# Side-chain replacements in a nanobody against a DUF2019 protein

The target is a DUF2019 domain-containing protein from Hyphomicrobiales.

Target sequence: MTKRTRYQDAATSELVALFETITTEQCDASWCWQASRYNRLFGQMVAICDELKSRAGDQRLALLPLLQSENVQVRLMAAIQLLALAPDQARSALESVVASGYMPQVADARGMLRALDEGTYVSQ

Starting nanobody binder, numbered sequentially along the chain: EVQLVESGGGLVQPGGSLRLSCAASGRTSSIANMAWFRQAPGQEREFVAGISWSFGVTLYADSVRGRFTNSRDNSKNTLYLQMNSLRAEDTAVYYCAANNINYFSYLPLEDEYDYWGQGTLVTVSS

Predicted complex (target, then binder):
């Protein structure tokens, strides 16, 4: 209840800005091997995405501009959230993360692309 | 700090079904991924099925895809493996495993799991 109250009063544009900030911080945490920090930030991102998903029209679509972010973790996380809504654009973004060469983001993007190709991903 | 307890193993005929359970306790809010691995006698432990706890995304080994289904009960912190159309080669000790890092690519990688159950034996014999 507390985390739903935190985000449900925010505008979609505010949630998108928070998503970008949080995933930028995830990138730093991943590169510094800060597992607890990364996981906390991941939970915050999921809560924001759950709220966006619950809004009319599935407002995760507002994450589309983030598929062009200069930050590799922002692109990765936005692409995963957009797989069901904009699959071609999301796949292209995952391929761009693979091309970036940044580990661990490359490994996650490759794993997602493999799951899509093999039919083992079940989108939410 | 996380404890995993498997149950549901047993003896079953080829073509039969079993449902394995893995109950998680302790600091379960830290769990990011959970998976089933299995080890037959004289074989290396192999990945069976995994789930990203936050996304509910499931990955299956090719040998079980279409026959096994992963699912979770959020209210009980329990991972299930529904095993259908069982074959003799499915005979193994099945282990539940968990880790605390939300990297999707870690789902099938046994070395990235910090918490393991004791295992439950599944025997498929005619």
């Amino acid at each position: 209840m507390t985390k739903r109250t935190r985000y449900q009063d925010a505008a979609t544009s505010e949630l998108v800005a928070l998503f970008e900030t949080i995933t930028t911080e995830q990138c730093d945490a991943s590169w510094c091997w800060q597992a607890s920090r990364y996981n906390r930030l991941f939970g915050q991102m999921v809560a924001i995405c759950d709220e966006l998903k619950s809004r009319a029209g599935d407002q995760r679509l507002a994450l589309l501009p983030l598929l062009q972010s200069e930050n590799v973790q922002v692109r990765l996380m936005a692409a995963i959230q957009l797989l069901a809504l904009a699959p071609d654009q999301a796949r292209s973004a995952l391929e761009s993360v693979v091309a970036s060469g940044y580990m661990p983001q490359v490994a996650d993007a490759r794993g997602m692309l493999r799951a899509l190709d093999e039919g083992t991903y079940v989108s939410q | 700090e996380v404890q995993l307890v498997e149950s549901g193993g047993g003896l079953v005929q080829p073509g039969g079904s079993l449902r394995l359970s893995c109950a998680a306790s302790g600091r379960t809010s830290s769990i990011a991924n959970m998976a089933w691995f299995r080890q037959a006698p004289g074989q290396e432990r192999e990945f069976v099925a995994g789930i990203s706890w936050s996304f509910g995304v499931t990955l299956y080994a090719d040998s079980v895809r279409g026959r096994f289904t992963n699912s979770r009960d959020n209210s009980k912190n329990t991972l299930y493996l529904q095993m259908n159309s069982l074959r003799a080669e499915d005979t193994a000790v099945y282990y539940c495993a968990a880790n605390n890092i939300n990297y999707f690519s870690y789902l099938p990688l046994e070395d990235e799991y910090d918490y393991w159950g004791q295992g439950t034996l599944v025997t498929v014999s005619s």

All structures and binding outcomes here are computed predictions, not measurements.

## Trial 1

For the binder carrying S to G at position 105, predicted association with the target is disfavored relative to the starting design, our first baseline. In CDR3, S105 rests against target A107 and D108 and hydrogen-bonds to D108 through both backbone and side chain. The variant cannot be placed reliably, perhaps because glycine removes the hydroxyl and loosens the loop.

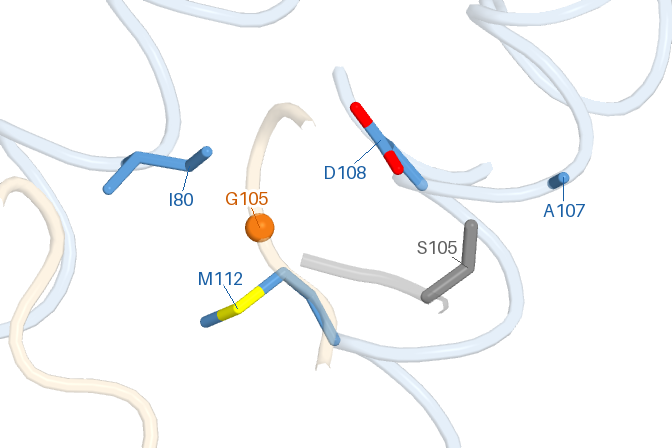
S to G at position 105, overlaid on the earlier pose, with the old residue gray, the new one orange and target I80, A107, D108 and M112 blue. Only one of the repeated predictions is pictured each time, with dashes for its possible hydrogen bonds; the description keeps to bonds found in a majority of the models.

## Trial 2

With L to N at position 59 and F to S at position 104, the binder's hold is predicted to loosen. In the baseline, L59 touches target T120, while F104 lies against target I80, D108 and M112. The variant has no dependable pose. Both replacements trade hydrophobic surface for polar groups, so either could be responsible.

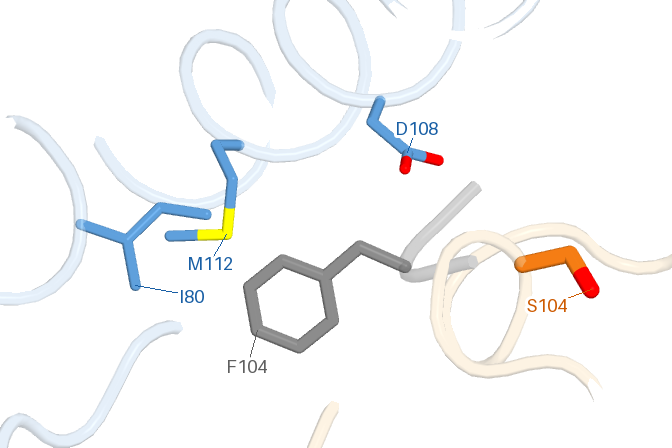
F to S at position 104, overlaid on the earlier pose near target I80, D108 and M112.

## Trial 3

If T to Y at position 58 and F to L at position 104 are introduced, predicted binding improves greatly. T58 only grazes the target, whereas Y58 forms backbone hydrogen bonds with target T120 and leans on V122. L104 keeps the contacts with target D108 and M112 and exchanges I80 for G111.

Nearby, binder F55 gains target M112, binder G56 pairs with the backbone of target V122, and binder V57 trades target Y121 for A115. CDR2 seems better seated, though neither replacement can take sole credit. Both enter the baseline.

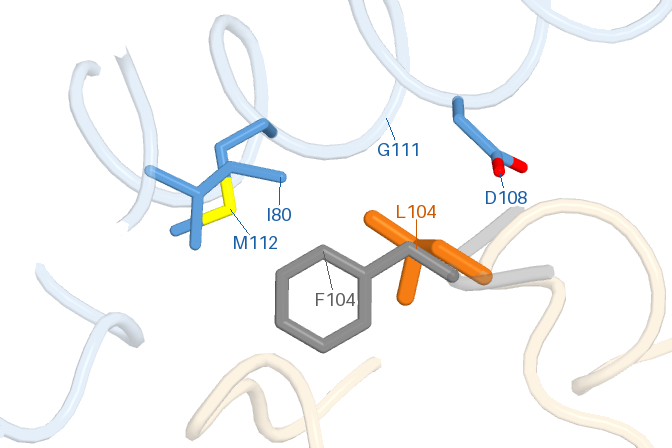
F to L at position 104, with target I80, D108, G111 and M112.

## Trial 4

If G to Y at position 56 is applied, predicted binding goes up. The backbone bond to target V122 survives, and the new ring meets target I80, Y121 and Q124, probably filling space that glycine leaves empty. Binder V57 also regains target Y121, and binder R65 forms a salt bridge with target E118. Y56 is carried forward.

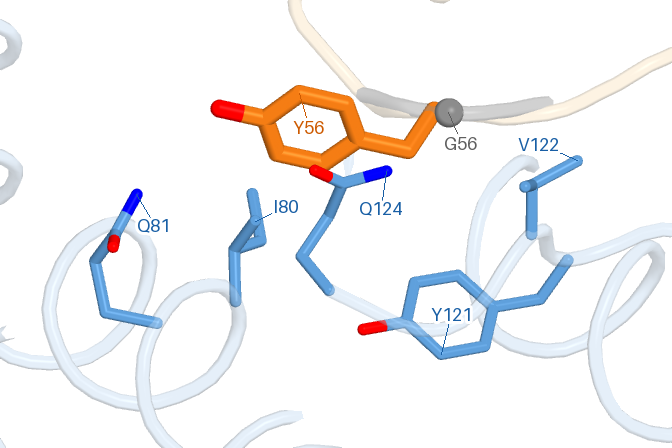
G to Y at position 56, with target I80, Q81, Y121, V122 and Q124.

## Trial 5

For the binder carrying E to V at position 110, modelled association is on par with the baseline. Neither side chain touches the target consistently, which may be why losing the charge matters little. Binder R65 adds packing against target E118 without evident benefit, and E110 stays.

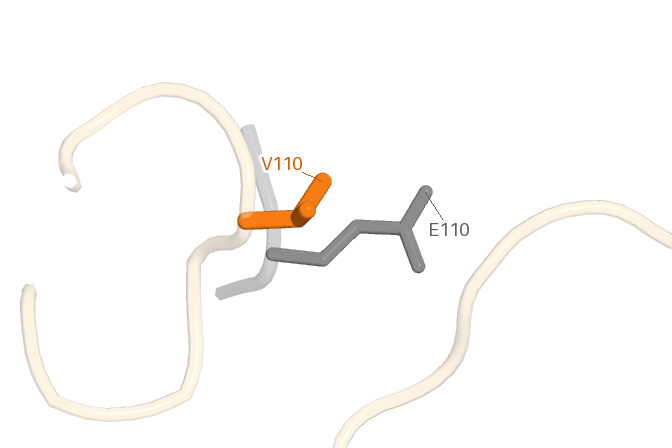
E to V at position 110, with no target residue close enough to draw.

## Trial 6

Provided L to V at position 59 is present, the binder's hold is expected to tighten. In this baseline L59 has no lasting contact with the target, and the smaller valine makes none either, so the contacts do not explain the gain. V59 joins the baseline.

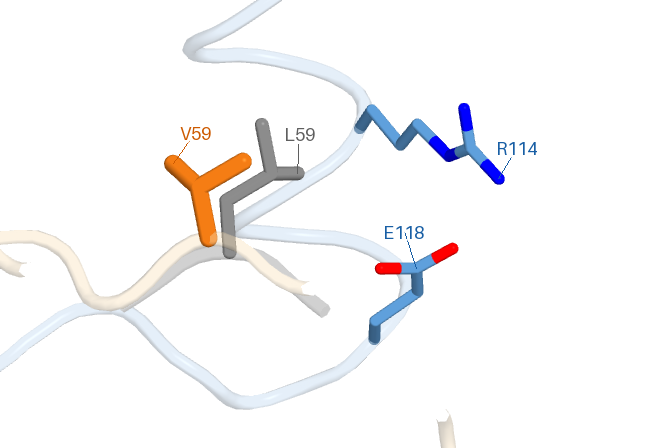
L to V at position 59, with target R114 and E118.

## Trial 7

If Y to H at position 56 is introduced, predicted binding stays about the same. Histidine keeps the packing on target Y121 and Q124 and the backbone bond to V122. It loses tyrosine's contact with target I80 and hydrogen bond to Q81, but a new hydrogen bond to Q124 may compensate. The baseline keeps Y56.

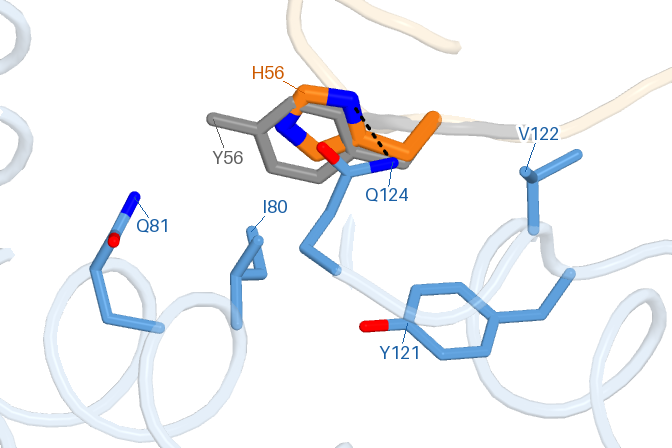
Y to H at position 56, with target I80, Q81, Y121, V122 and Q124.

## Trial 8

If I to W at position 101 and L to R at position 104 are applied, computed binding goes down sharply. I101 only brushes target N39, while L104 fits against target D108, G111 and M112. No reliable pose emerges. Arginine could in principle pair with target D108, but may be too long and polar for this patch. The bulky tryptophan could also be responsible.

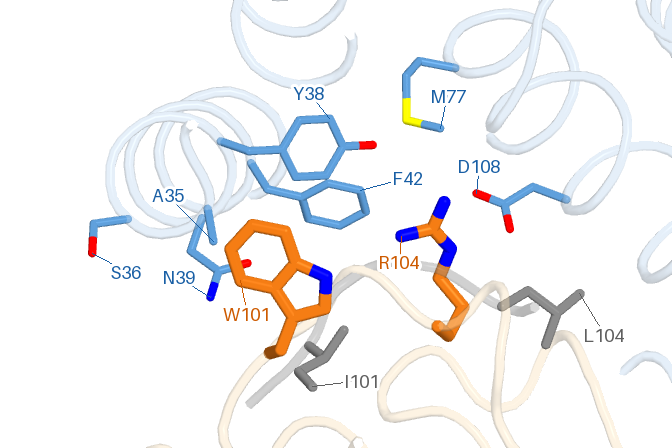
L to R at position 104 and I to W at position 101, overlaid on the earlier pose near target residues including N39, F42 and D108.

## Trial 9

For the binder carrying V to Y at position 57, predicted association is strongly disfavored relative to the baseline. V57 nestles among target M112, A115 and Y121, and the variant's placement is uncertain. A likely reason is that this hydrophobic niche accommodates a short branched side chain but has no room for a ring.

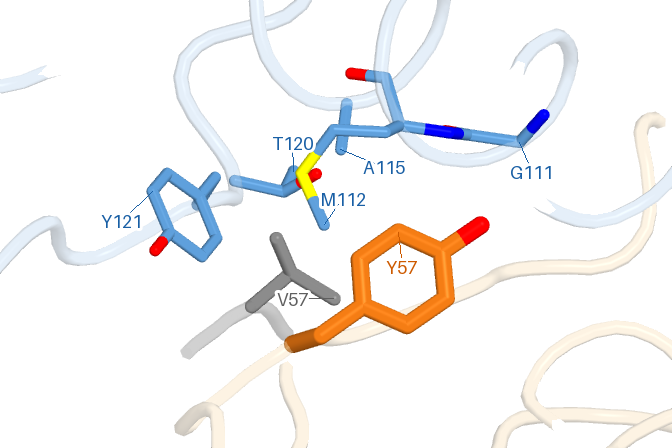
V to Y at position 57, with target G111, M112, A115, T120 and Y121.

## Trial 10

With E to V at position 110 tried again, now alongside V59, the binder's grip is predicted to hold steady. As before, neither residue engages the target in a sustained way, and the replacement is not kept.

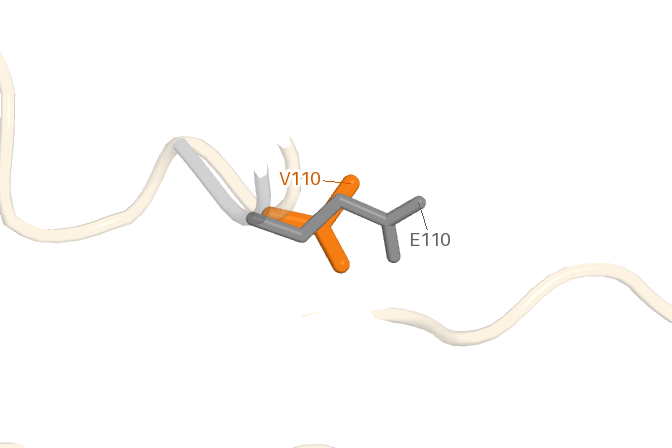
E to V at position 110, with no target residue within drawing range.

## Trial 11

If Y to H at position 58 is introduced, modelled binding stays about the same. Histidine gives up the packing on target V122 but preserves the backbone hydrogen bonds with T120. This suggests that the main chain matters more here than the ring's contact. Y58 remains.

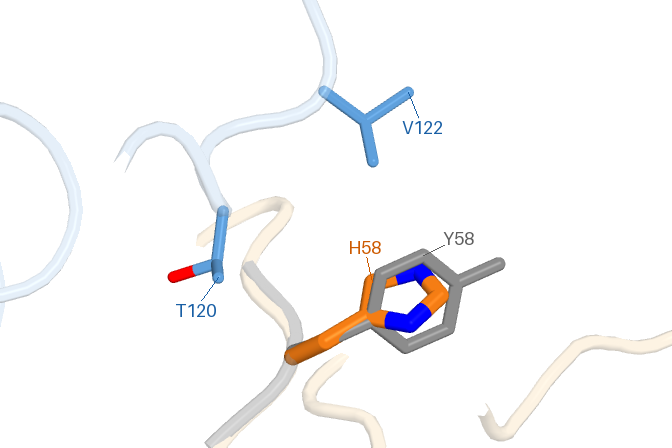
Y to H at position 58, with target T120 and V122.

## Trial 12

If V to R at position 57 and I to M at position 101 are applied, predicted binding falls steeply. The variant has no trustworthy pose. Arginine would bring length and charge into valine's niche among target M112, A115 and Y121, consistent with the crowding inferred in trial 9. Methionine replaces a residue that only skims target N39, but its effect cannot be separated out.

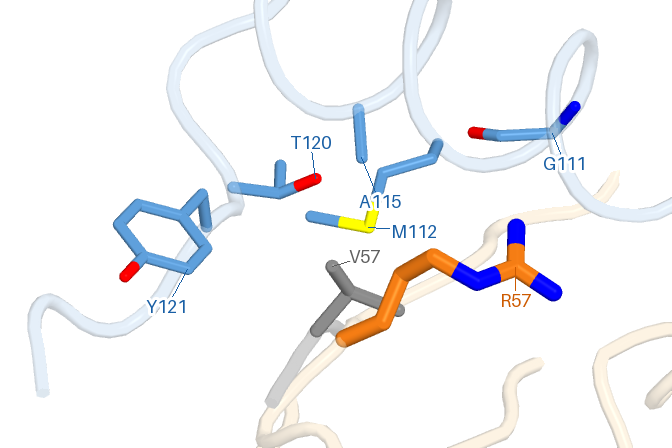
V to R at position 57, overlaid on the earlier pose near target residues including M112, A115 and Y121.

## Trial 13

For the binder carrying Y to G at position 56 and L to F at position 104, computed association is strongly disfavored relative to the baseline. Both replacements restore starting residues. G56 keeps the backbone bond to target V122 but loses I80, Q81, Y121 and Q124. F104 lacks leucine's contact with target M112, and binder F55 trades target D108 for F42.

Trial 4 suggests that removing Y56 explains part of the drop. Its size hints that L104 matters too, although that replacement is not isolated.

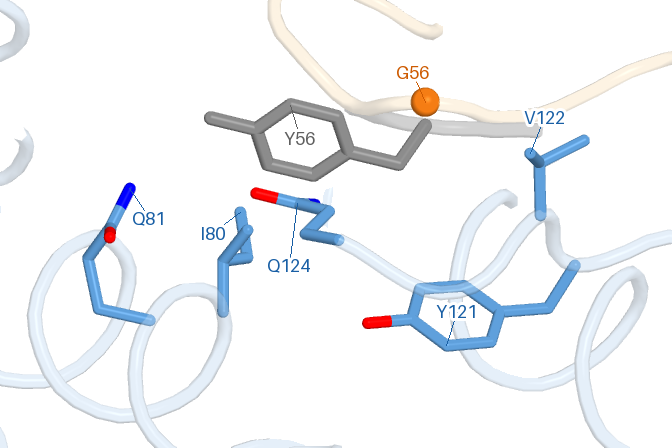
Y to G at position 56, with target I80, Q81, Y121, V122 and Q124.

## Trial 14

With F to M at position 55 and I to P at position 101, the binder's hold is expected to loosen greatly. F55 covers target M77, I80, D108 and M112, while I101 makes only glancing contact with target N39. The variant cannot be positioned with confidence. Flexible methionine may substitute poorly for the flat ring, proline may distort CDR3, or both.

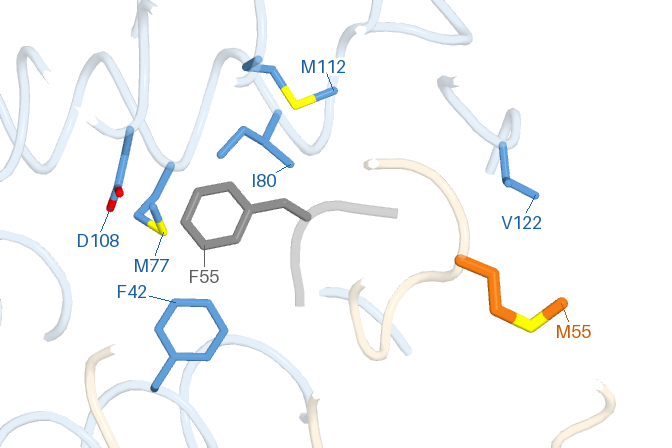
F to M at position 55, overlaid on the earlier pose near target residues including M77, I80, D108 and M112.

## Trial 15

If S to W at position 54 and Y to F at position 103 are introduced, predicted binding weakens greatly. W54 keeps serine's contact with target F42 and adds V46. F103 still touches target S30, Y38 and P104 but loses D108, and binder Y56 loses target I80. Tryptophan may displace CDR2, or the missing tyrosine hydroxyl may matter. Either way, an added contact does not guarantee a better design.

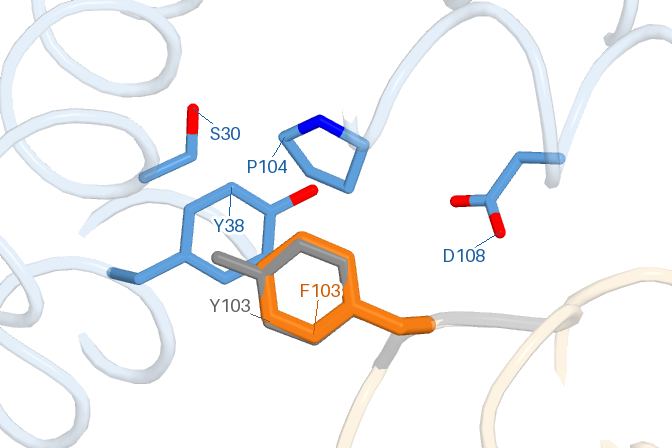
Y to F at position 103, with target S30, Y38, P104 and D108.

## Trial 16

If Y to K at position 103 is applied, modelled binding goes down sharply. Y103 spans target S30, Y38, P104 and D108, and the variant yields no convincing pose. Although lysine complements the charge of target D108, its thin, flexible chain probably cannot replace the ring's broad packing surface.

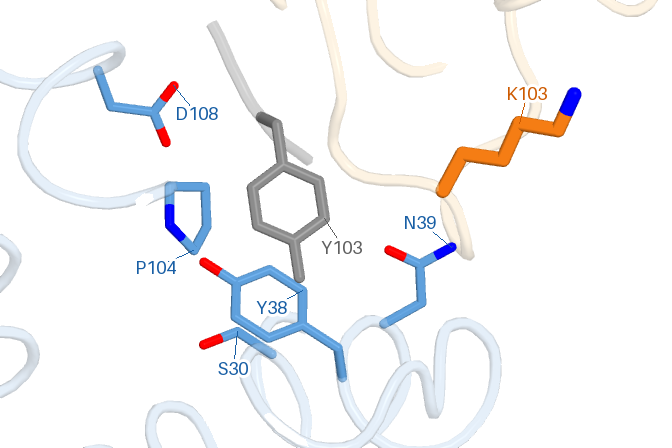
Y to K at position 103, overlaid on the earlier pose near target S30, Y38, N39, P104 and D108.

## The final design

The best design is the baseline set in trial 6, which is predicted to bind far better than the start. It carries G to Y at position 56, T to Y at position 58, L to V at position 59 and F to L at position 104.

Final sequence: EVQLVESGGGLVQPGGSLRLSCAASGRTSSIANMAWFRQAPGQEREFVAGISWSFYVYVYADSVRGRFTNSRDNSKNTLYLQMNSLRAEDTAVYYCAANNINYLSYLPLEDEYDYWGQGTLVTVSS

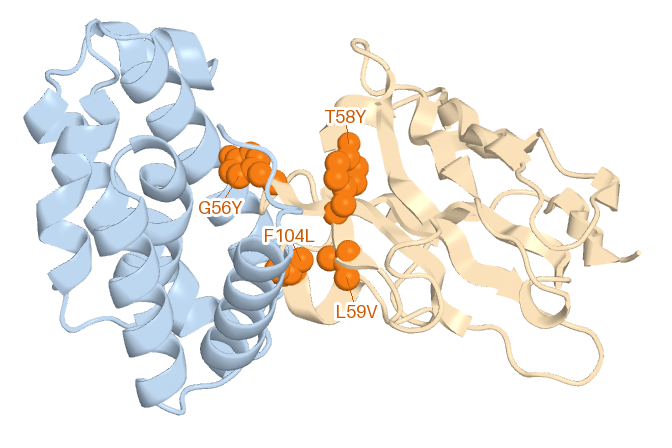
The final complex, with the target pale blue, the binder pale orange and side chains that differ from the start as orange spheres.

## What this target wants from a binder

The predictions favor a CDR2 whose backbone pairs with target T120 and V122 through binder positions 58 and 56. Tyrosine or histidine serves at either position. Beside them, the favored design has an aromatic F55 against target M77, I80 and M112, and a compact, hydrophobic V57 among target M112, A115 and Y121. Valine is preferred to leucine at binder position 59, for reasons the contacts do not reveal.

In CDR3, the predictions favor surrounding target D108 with an aromatic Y103, a medium-sized hydrophobic L104 and a small, hydrogen-bonding S105. Binder N100 and N102 hydrogen-bond to target N39, and framework D62 and R65 form salt bridges with target R114 and E118 respectively, though no trial tests these residues. Binder position 110 accepts glutamate and valine about equally.

The clearest things to avoid in the binder are glycine at 56 or 105, a large side chain at 57 and lysine at 103. Serine or arginine at 104, tryptophan at 54, methionine at 55, asparagine at 59, phenylalanine at 103 and replacements at 101 also appear in disfavored designs, but only in pairs, so the case against each is less certain.